User: The target is large ribosomal subunit protein uL24 from Planctomycetota.

Target sequence: MNFRINDEVIVISGASKGHQGKIIKIDRDAKKVIVEGAAKVWKHVRQSQKNPQGGRLSKEMPISASNVMIVDPSTGKPSRIGLRFLQDGSKERFAKQSGTSLGQVSPAKSSRAAK

Starting minibinder: GEGETEEERRRRERRIAELRERQLDVFDMMEALEEENGPPEDYDDWSPEARARLRRFWRIFDRLQRLMEREERR

In silico complex, binder last:
Amino acid sequence: MNFRINDEVIVISGASKGHQGKIIKIDRDAKKVIVEGAAKVWKHVRQSQKNPQGGRLSKEMPISASNVMIVDPSTGKPSRIGLRFLQDGSKERFAKQSGTSLGQVSPAKSSRAAK
Amino acid sequence: GEGETEEERRRRERRIAELRERQLDVFDMMEALEEENGPPEDYDDWSPEARARLRRFWRIFDRLQRLMEREERR
């Protein structure tokens, strides 16, 4: 799974289908993500020092990572994520639809770039 | 949809609410595991028992989600 916190994604299936937002939490083993504003439910919480107000709080619930796709920053459309090596040997994610970079995954290794 | 009585609709809505409350309870248990063991980004630092418990909680969470979706389609 190649998603990262703060990736802009769109929900492509399920009850939150069509919602677009940033990933705020990832569980890589379970292949779950929490998307800001998606799958919100209300939860009753007791008054405590941690929650001095108590009552009802809104909570984003996790959804399957298979239910989201990256939003291509160039086109604004859903895209799959690709991986590629740059000239300096670093690895980056890119939106396969347009080829636009999504950021570096690993740091540059100059020996890798020379080949 | 059409043909559902008011009593049937209220009963379905109560079932969905009960399933949601159980799902939220499971999610609270998952959050407690994360507080005990650290974020799941690095699962290898968790004990095998803690990882197994988290996986079991995910299975229950997913089953409850499917049951709620089934009730919504009725």

Reply: Every structure and binding effect discussed here is computed, and none is measured.

User: The first step changes binder glutamate 35 to alanine, arginine 55 to histidine and tryptophan 58 to glutamine. Glu35 and Arg55 form salt bridges with target Lys50 and Asp29 respectively, while Trp58 hydrogen-bonds to target Asp27 and rests against Ala30, Lys32 and Pro62. Do these replacements reduce binding?

Reply: Yes, predicted binding falls, and no reliable bound arrangement emerges. Losing the broad tryptophan ring may matter, but the replacements are not separated. The starting design remains the parent, on which the next step builds.

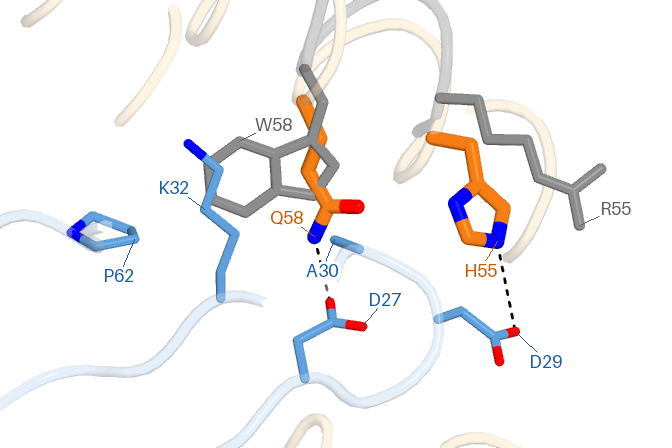
Tryptophan 58 to glutamine and arginine 55 to histidine (old gray, new orange), with target Asp27, Asp29, Ala30, Lys32 and Pro62 (blue). These views use one predicted model apiece and draw its polar contacts as dashes; the discussion ignores those that don't recur across predictions.

User: Binder Glu21 has no steady target contact. Could glutamate 21 to glutamine give a tighter hold?

Reply: No, the modelled hold stays similar. Glutamine finds no lasting partner either, so the parent stays.

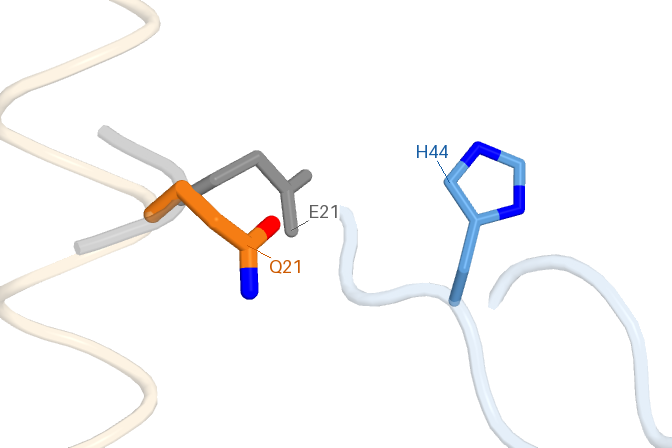
Glutamate 21 to glutamine, with target His44.

User: Binder Asp62 pairs with target Lys32. Is aspartate 62 to glutamine expected to enhance or reduce affinity?

Reply: It is expected to reduce it, and is dropped. The binder's placement becomes uncertain, probably because a neutral amide cannot supply the salt bridge.

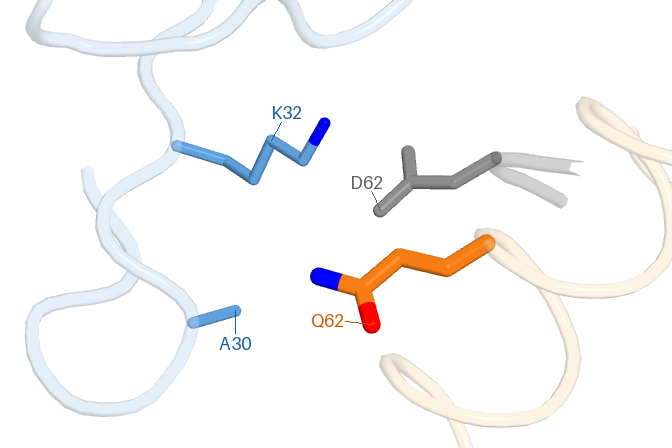
Aspartate 62 to glutamine, with target Ala30 and Lys32.

User: Next come binder phenylalanine 27 to tyrosine, glutamate 34 to aspartate and tyrosine 43 to phenylalanine. Phe27 lies against target Lys59, Met61 and Pro62, Glu34 bridges to target Lys25 near the like-charged Asp27, and Tyr43 touches target Asp29. Is this a gain-of-affinity combination?

Reply: No, it reduces predicted affinity, and the parent stands. With no dependable complex to inspect, the loss cannot be assigned to any one replacement.

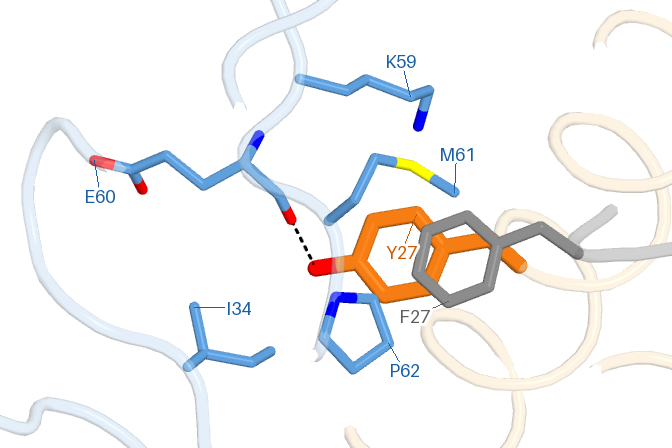
Phenylalanine 27 to tyrosine, with target Ile34, Lys59, Met61 and Pro62.

User: Binder Asp28 forms salt bridges with target Lys43 and Lys59. Does aspartate 28 to glutamate weaken or strengthen binding?

Reply: It strengthens predicted binding, giving a new parent. Glu28 both pairs with and lies against target Lys43, although the Lys59 bridge goes, as does that between binder Arg55 and target Asp29. The longer side chain may fit Lys43 better.

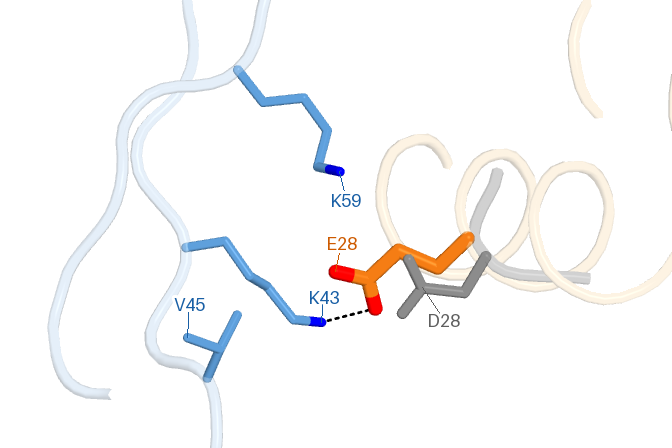
Aspartate 28 to glutamate, with target Lys43, Val45 and Lys59.

User: Binder Glu34 pairs with target Lys25. Does glutamate 34 to aspartate alone reduce binding?

Reply: Yes, computed binding drops, so Glu34 stays. Aspartate keeps the bridge, and binder Phe27 gains contact with target Ile34, so the contacts do not explain the loss.

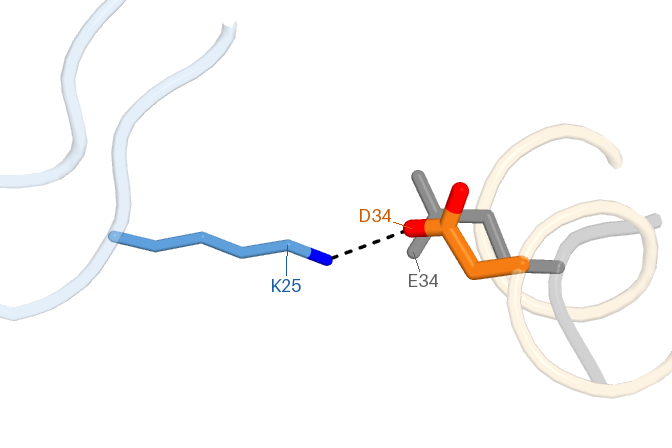
Glutamate 34 to aspartate, with target Lys25.

User: Binder Phe27 covers target Lys59, Met61 and Pro62, binder Glu31 pairs with that lysine, and binder Leu33 has no steady partner. Could phenylalanine 27 to leucine, glutamate 31 to leucine and leucine 33 to phenylalanine tighten the hold?

Reply: No, the predicted hold is far looser, and all are discarded. No trustworthy placement emerges. Removing an aromatic ring and a charge around target Lys59 is a plausible cause, though their shares are unknown.

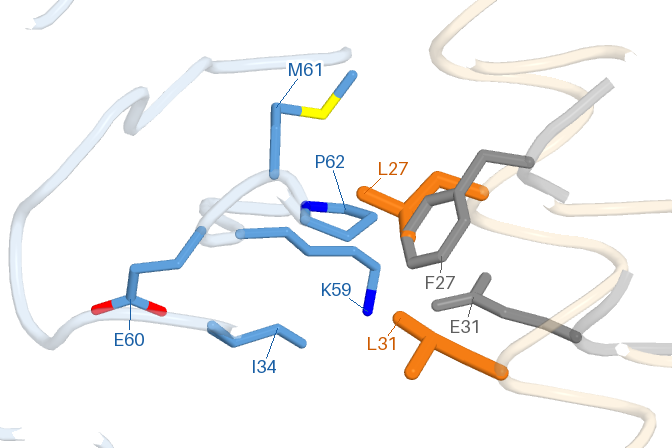
Phenylalanine 27 and glutamate 31 to leucine, with target Ile34, Lys59, Met61 and Pro62.

User: Binder Phe61 sits against target Met61 and Pro62. Is phenylalanine 61 to tyrosine expected to be affinity-enhancing or affinity-reducing?

Reply: It is expected to be enhancing, and joins the parent. Tyrosine keeps those contacts and hydrogen-bonds to the backbone of target Pro62. That added bond likely outweighs the lost packing between binder Glu28 and target Lys43.

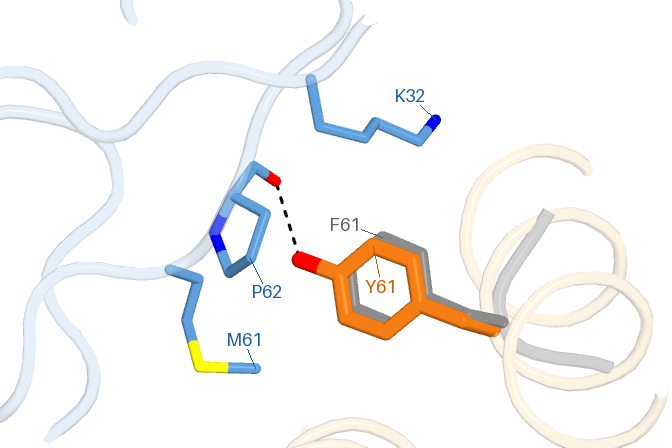
Phenylalanine 61 to tyrosine, with target Lys32, Met61 and Pro62.

User: Binder Glu28 now only grazes target Lys43 and Lys59, while binder Glu31 and Asp62 bridge to target Lys59 and Lys32 respectively. Do glutamate 28 to arginine, glutamate 31 to histidine and aspartate 62 to valine bring a gain of affinity?

Reply: No, predicted affinity falls sharply, and the parent is kept. The binder has no convincing placement, plausibly because acids facing the target's lysines are removed and a positive charge is added.

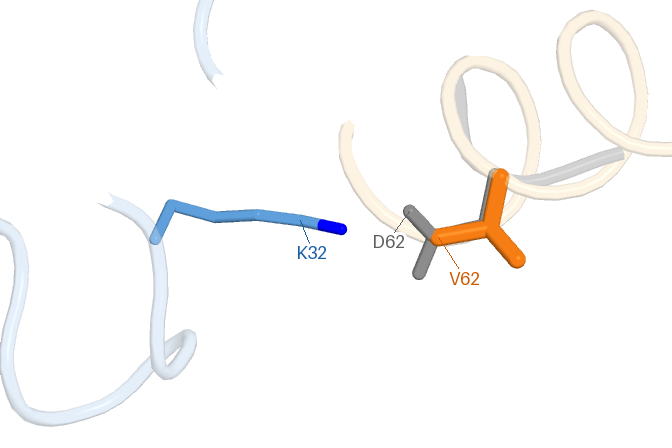
Aspartate 62 to valine, laid onto the parent's pose, with target Lys32.

User: Pro40, in the binder's loop, touches target Asp27. Does proline 40 to valine weaken or strengthen binding?

Reply: It strengthens modelled binding and is carried forward. Valine touches the same residue, so the contacts offer no explanation. Releasing proline's backbone constraint might let the loop settle better.

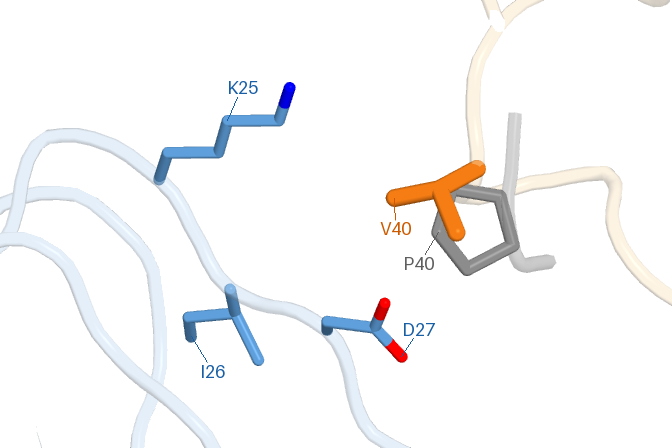
Proline 40 to valine, with target Lys25, Ile26 and Asp27.

User: Binder Arg20 leans on target Val41, while binder Glu21 and Glu72 lack steady contacts. Do arginine 20 to glutamine, glutamate 21 to glutamine and glutamate 72 to alanine reduce binding?

Reply: No, they increase predicted binding, and all enter the parent. Gln20 still touches target Val41, Gln21 hydrogen-bonds to the backbone of target Trp42, and Ala72 has no partner. The new bond may help, but Gln21 alone makes no clear difference in the starting design, so credit belongs to the set.

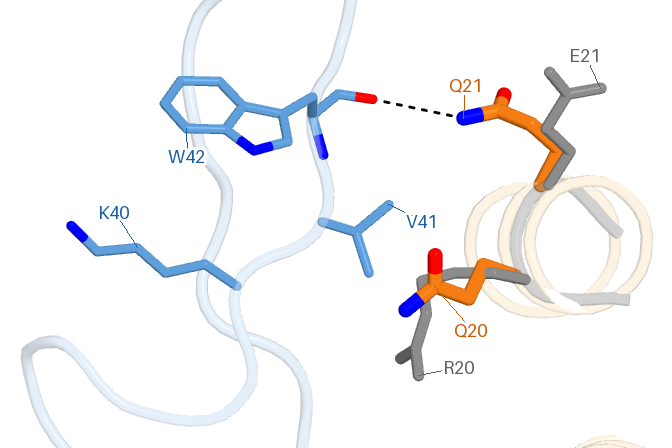
Arginine 20 and glutamate 21 to glutamine, with target Lys40, Val41 and Trp42.

User: Ser47, in the binder's loop, makes no lasting target contact. Could serine 47 to proline give a tighter hold?

Reply: No, the computed hold is similar. Proline does not engage the target either, and serine stays.

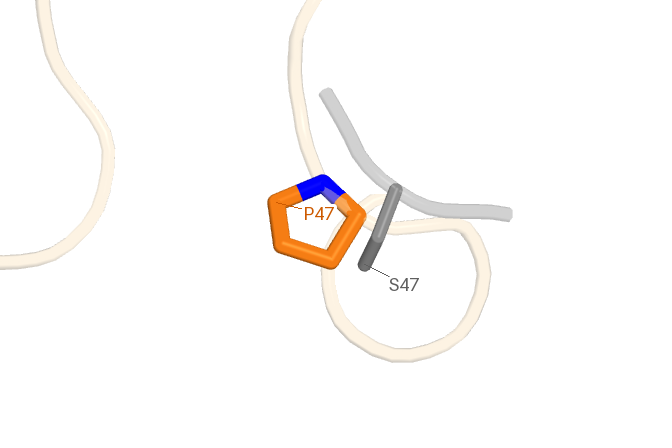
Serine 47 to proline.

User: Ile60, in the binder's second helix, also lacks a steady contact. Is isoleucine 60 to proline expected to enhance or reduce affinity?

Reply: It is expected to reduce it greatly, and is rejected. Proline makes no contact itself, yet the interface shifts. Binder Phe27, Val40 and Tyr43 lose their packing with target Lys59, Asp27 and Asp29 respectively. Binder Val40 and Glu41 gain backbone hydrogen bonds to target Lys25 and Ile26, and Glu41 touches target Ile5. Proline probably distorts the helix carrying binder Trp58, Tyr61 and Asp62.

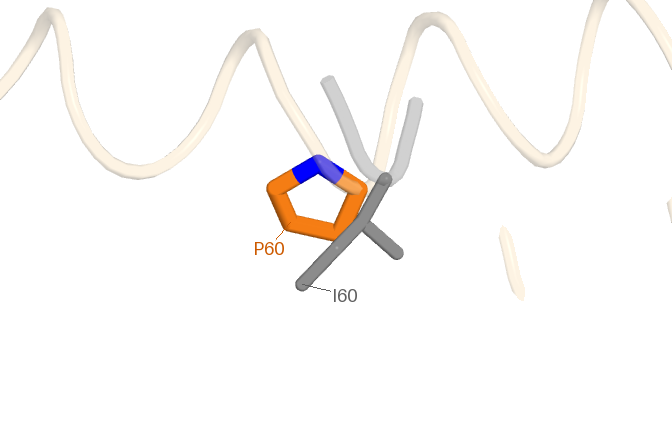
Isoleucine 60 to proline.

User: Binder Leu67, further along that helix, has no regular target partner. Is leucine 67 to glutamate a gain-of-affinity replacement?

Reply: No, predicted affinity is about unchanged, presumably because glutamate also stays out of the interface. The parent keeps leucine.

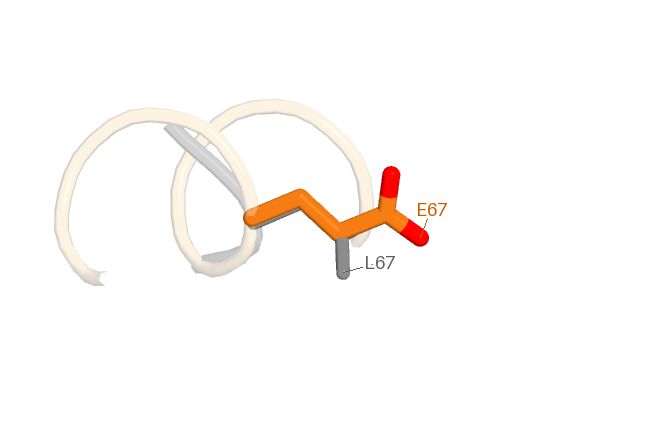
Leucine 67 to glutamate.

User: Binder Tyr61 contacts target Met61 and Pro62 and bonds to the latter's backbone. Does tyrosine 61 to asparagine weaken or strengthen binding?

Reply: It weakens predicted binding severely, leaving no reliable complex, so Tyr61 stays. Asparagine is likely too short and polar to cover the patch that either aromatic ring reaches.

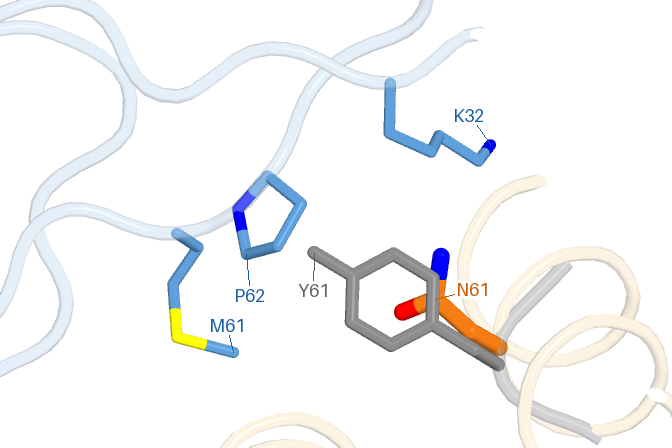
Tyrosine 61 to asparagine, laid onto the parent's pose, with target Lys32, Met61 and Pro62.

User: Asp44, in the binder's loop, has no persistent target contact. Does aspartate 44 to serine reduce binding?

Reply: No, modelled binding holds. Serine likewise finds no partner, and the parent is unchanged.

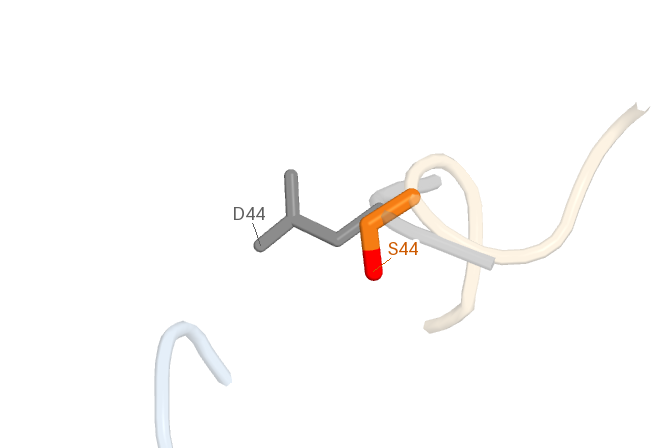
Aspartate 44 to serine.

User: Binder Leu24 touches target Lys43, Lys59 and Met61, binder Phe27 covers target Ile34, Lys59, Met61 and Pro62, and binder Glu41 has no steady contact. Could leucine 24 to methionine, phenylalanine 27 to alanine and glutamate 41 to lysine tighten the hold?

Reply: No, the predicted hold is far looser, and none is kept. The bound arrangement becomes uncertain. Losing the large Phe27 ring is a likely contributor, though no step isolates it.

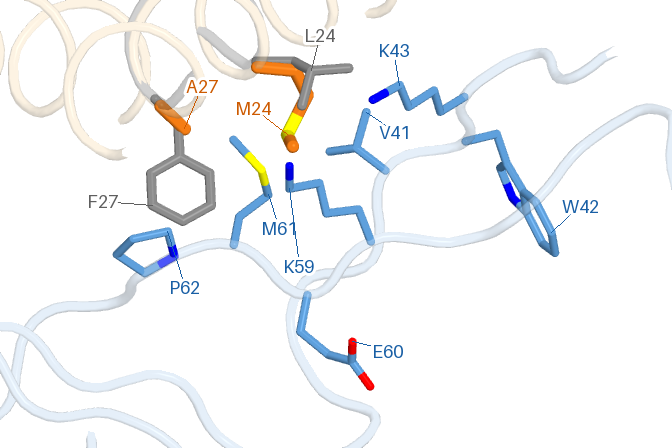
Leucine 24 to methionine and phenylalanine 27 to alanine, laid onto the parent's pose, with target Lys43, Lys59, Met61 and Pro62.

User: Which design is best overall?

Reply: The parent carrying Gln20, Gln21, Glu28, Val40, Tyr61 and Ala72 is predicted to bind far better than the start, with a confidently modelled interface.

Final sequence: GEGETEEERRRRERRIAELQQRQLDVFEMMEALEEENGPVEDYDDWSPEARARLRRFWRIYDRLQRLMEREARR

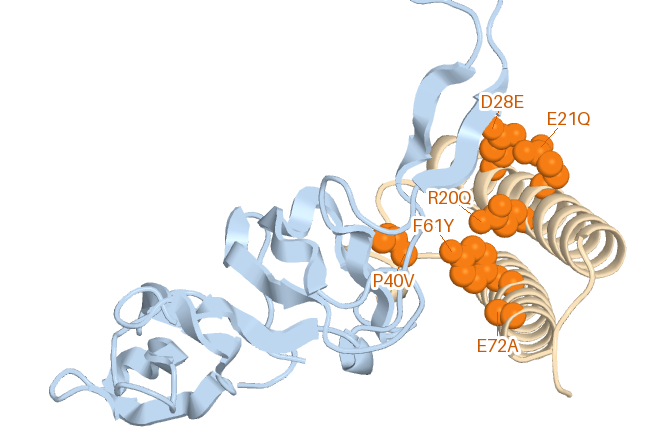
The final complex, with the target pale blue, the binder pale orange and changed side chains as orange spheres.

User: What does this target want from a binder?

Reply: The predictions favor large nonpolar side chains around target Met61 and Pro62, supplied by binder Leu24, Phe27, Trp58 and Tyr61. The evidence is clearest at binder position 61, where tyrosine offers both a ring and a hydrogen bond. The others change only in combinations.

Around this patch, they favor binder acids facing target lysines: Glu28 with Lys43, Glu31 with Lys59, Glu34 with Lys25 and Asp62 with Lys32. Length appears to matter, since glutamate beats aspartate at binder positions 28 and 34. Valine is preferred to proline at loop position 40, and binder Gln20, Gln21 and Ala72 are favored together.

They argue against shrinking the aromatic residues, removing the lysine-facing acids or putting proline at position 60 in the binder's second helix.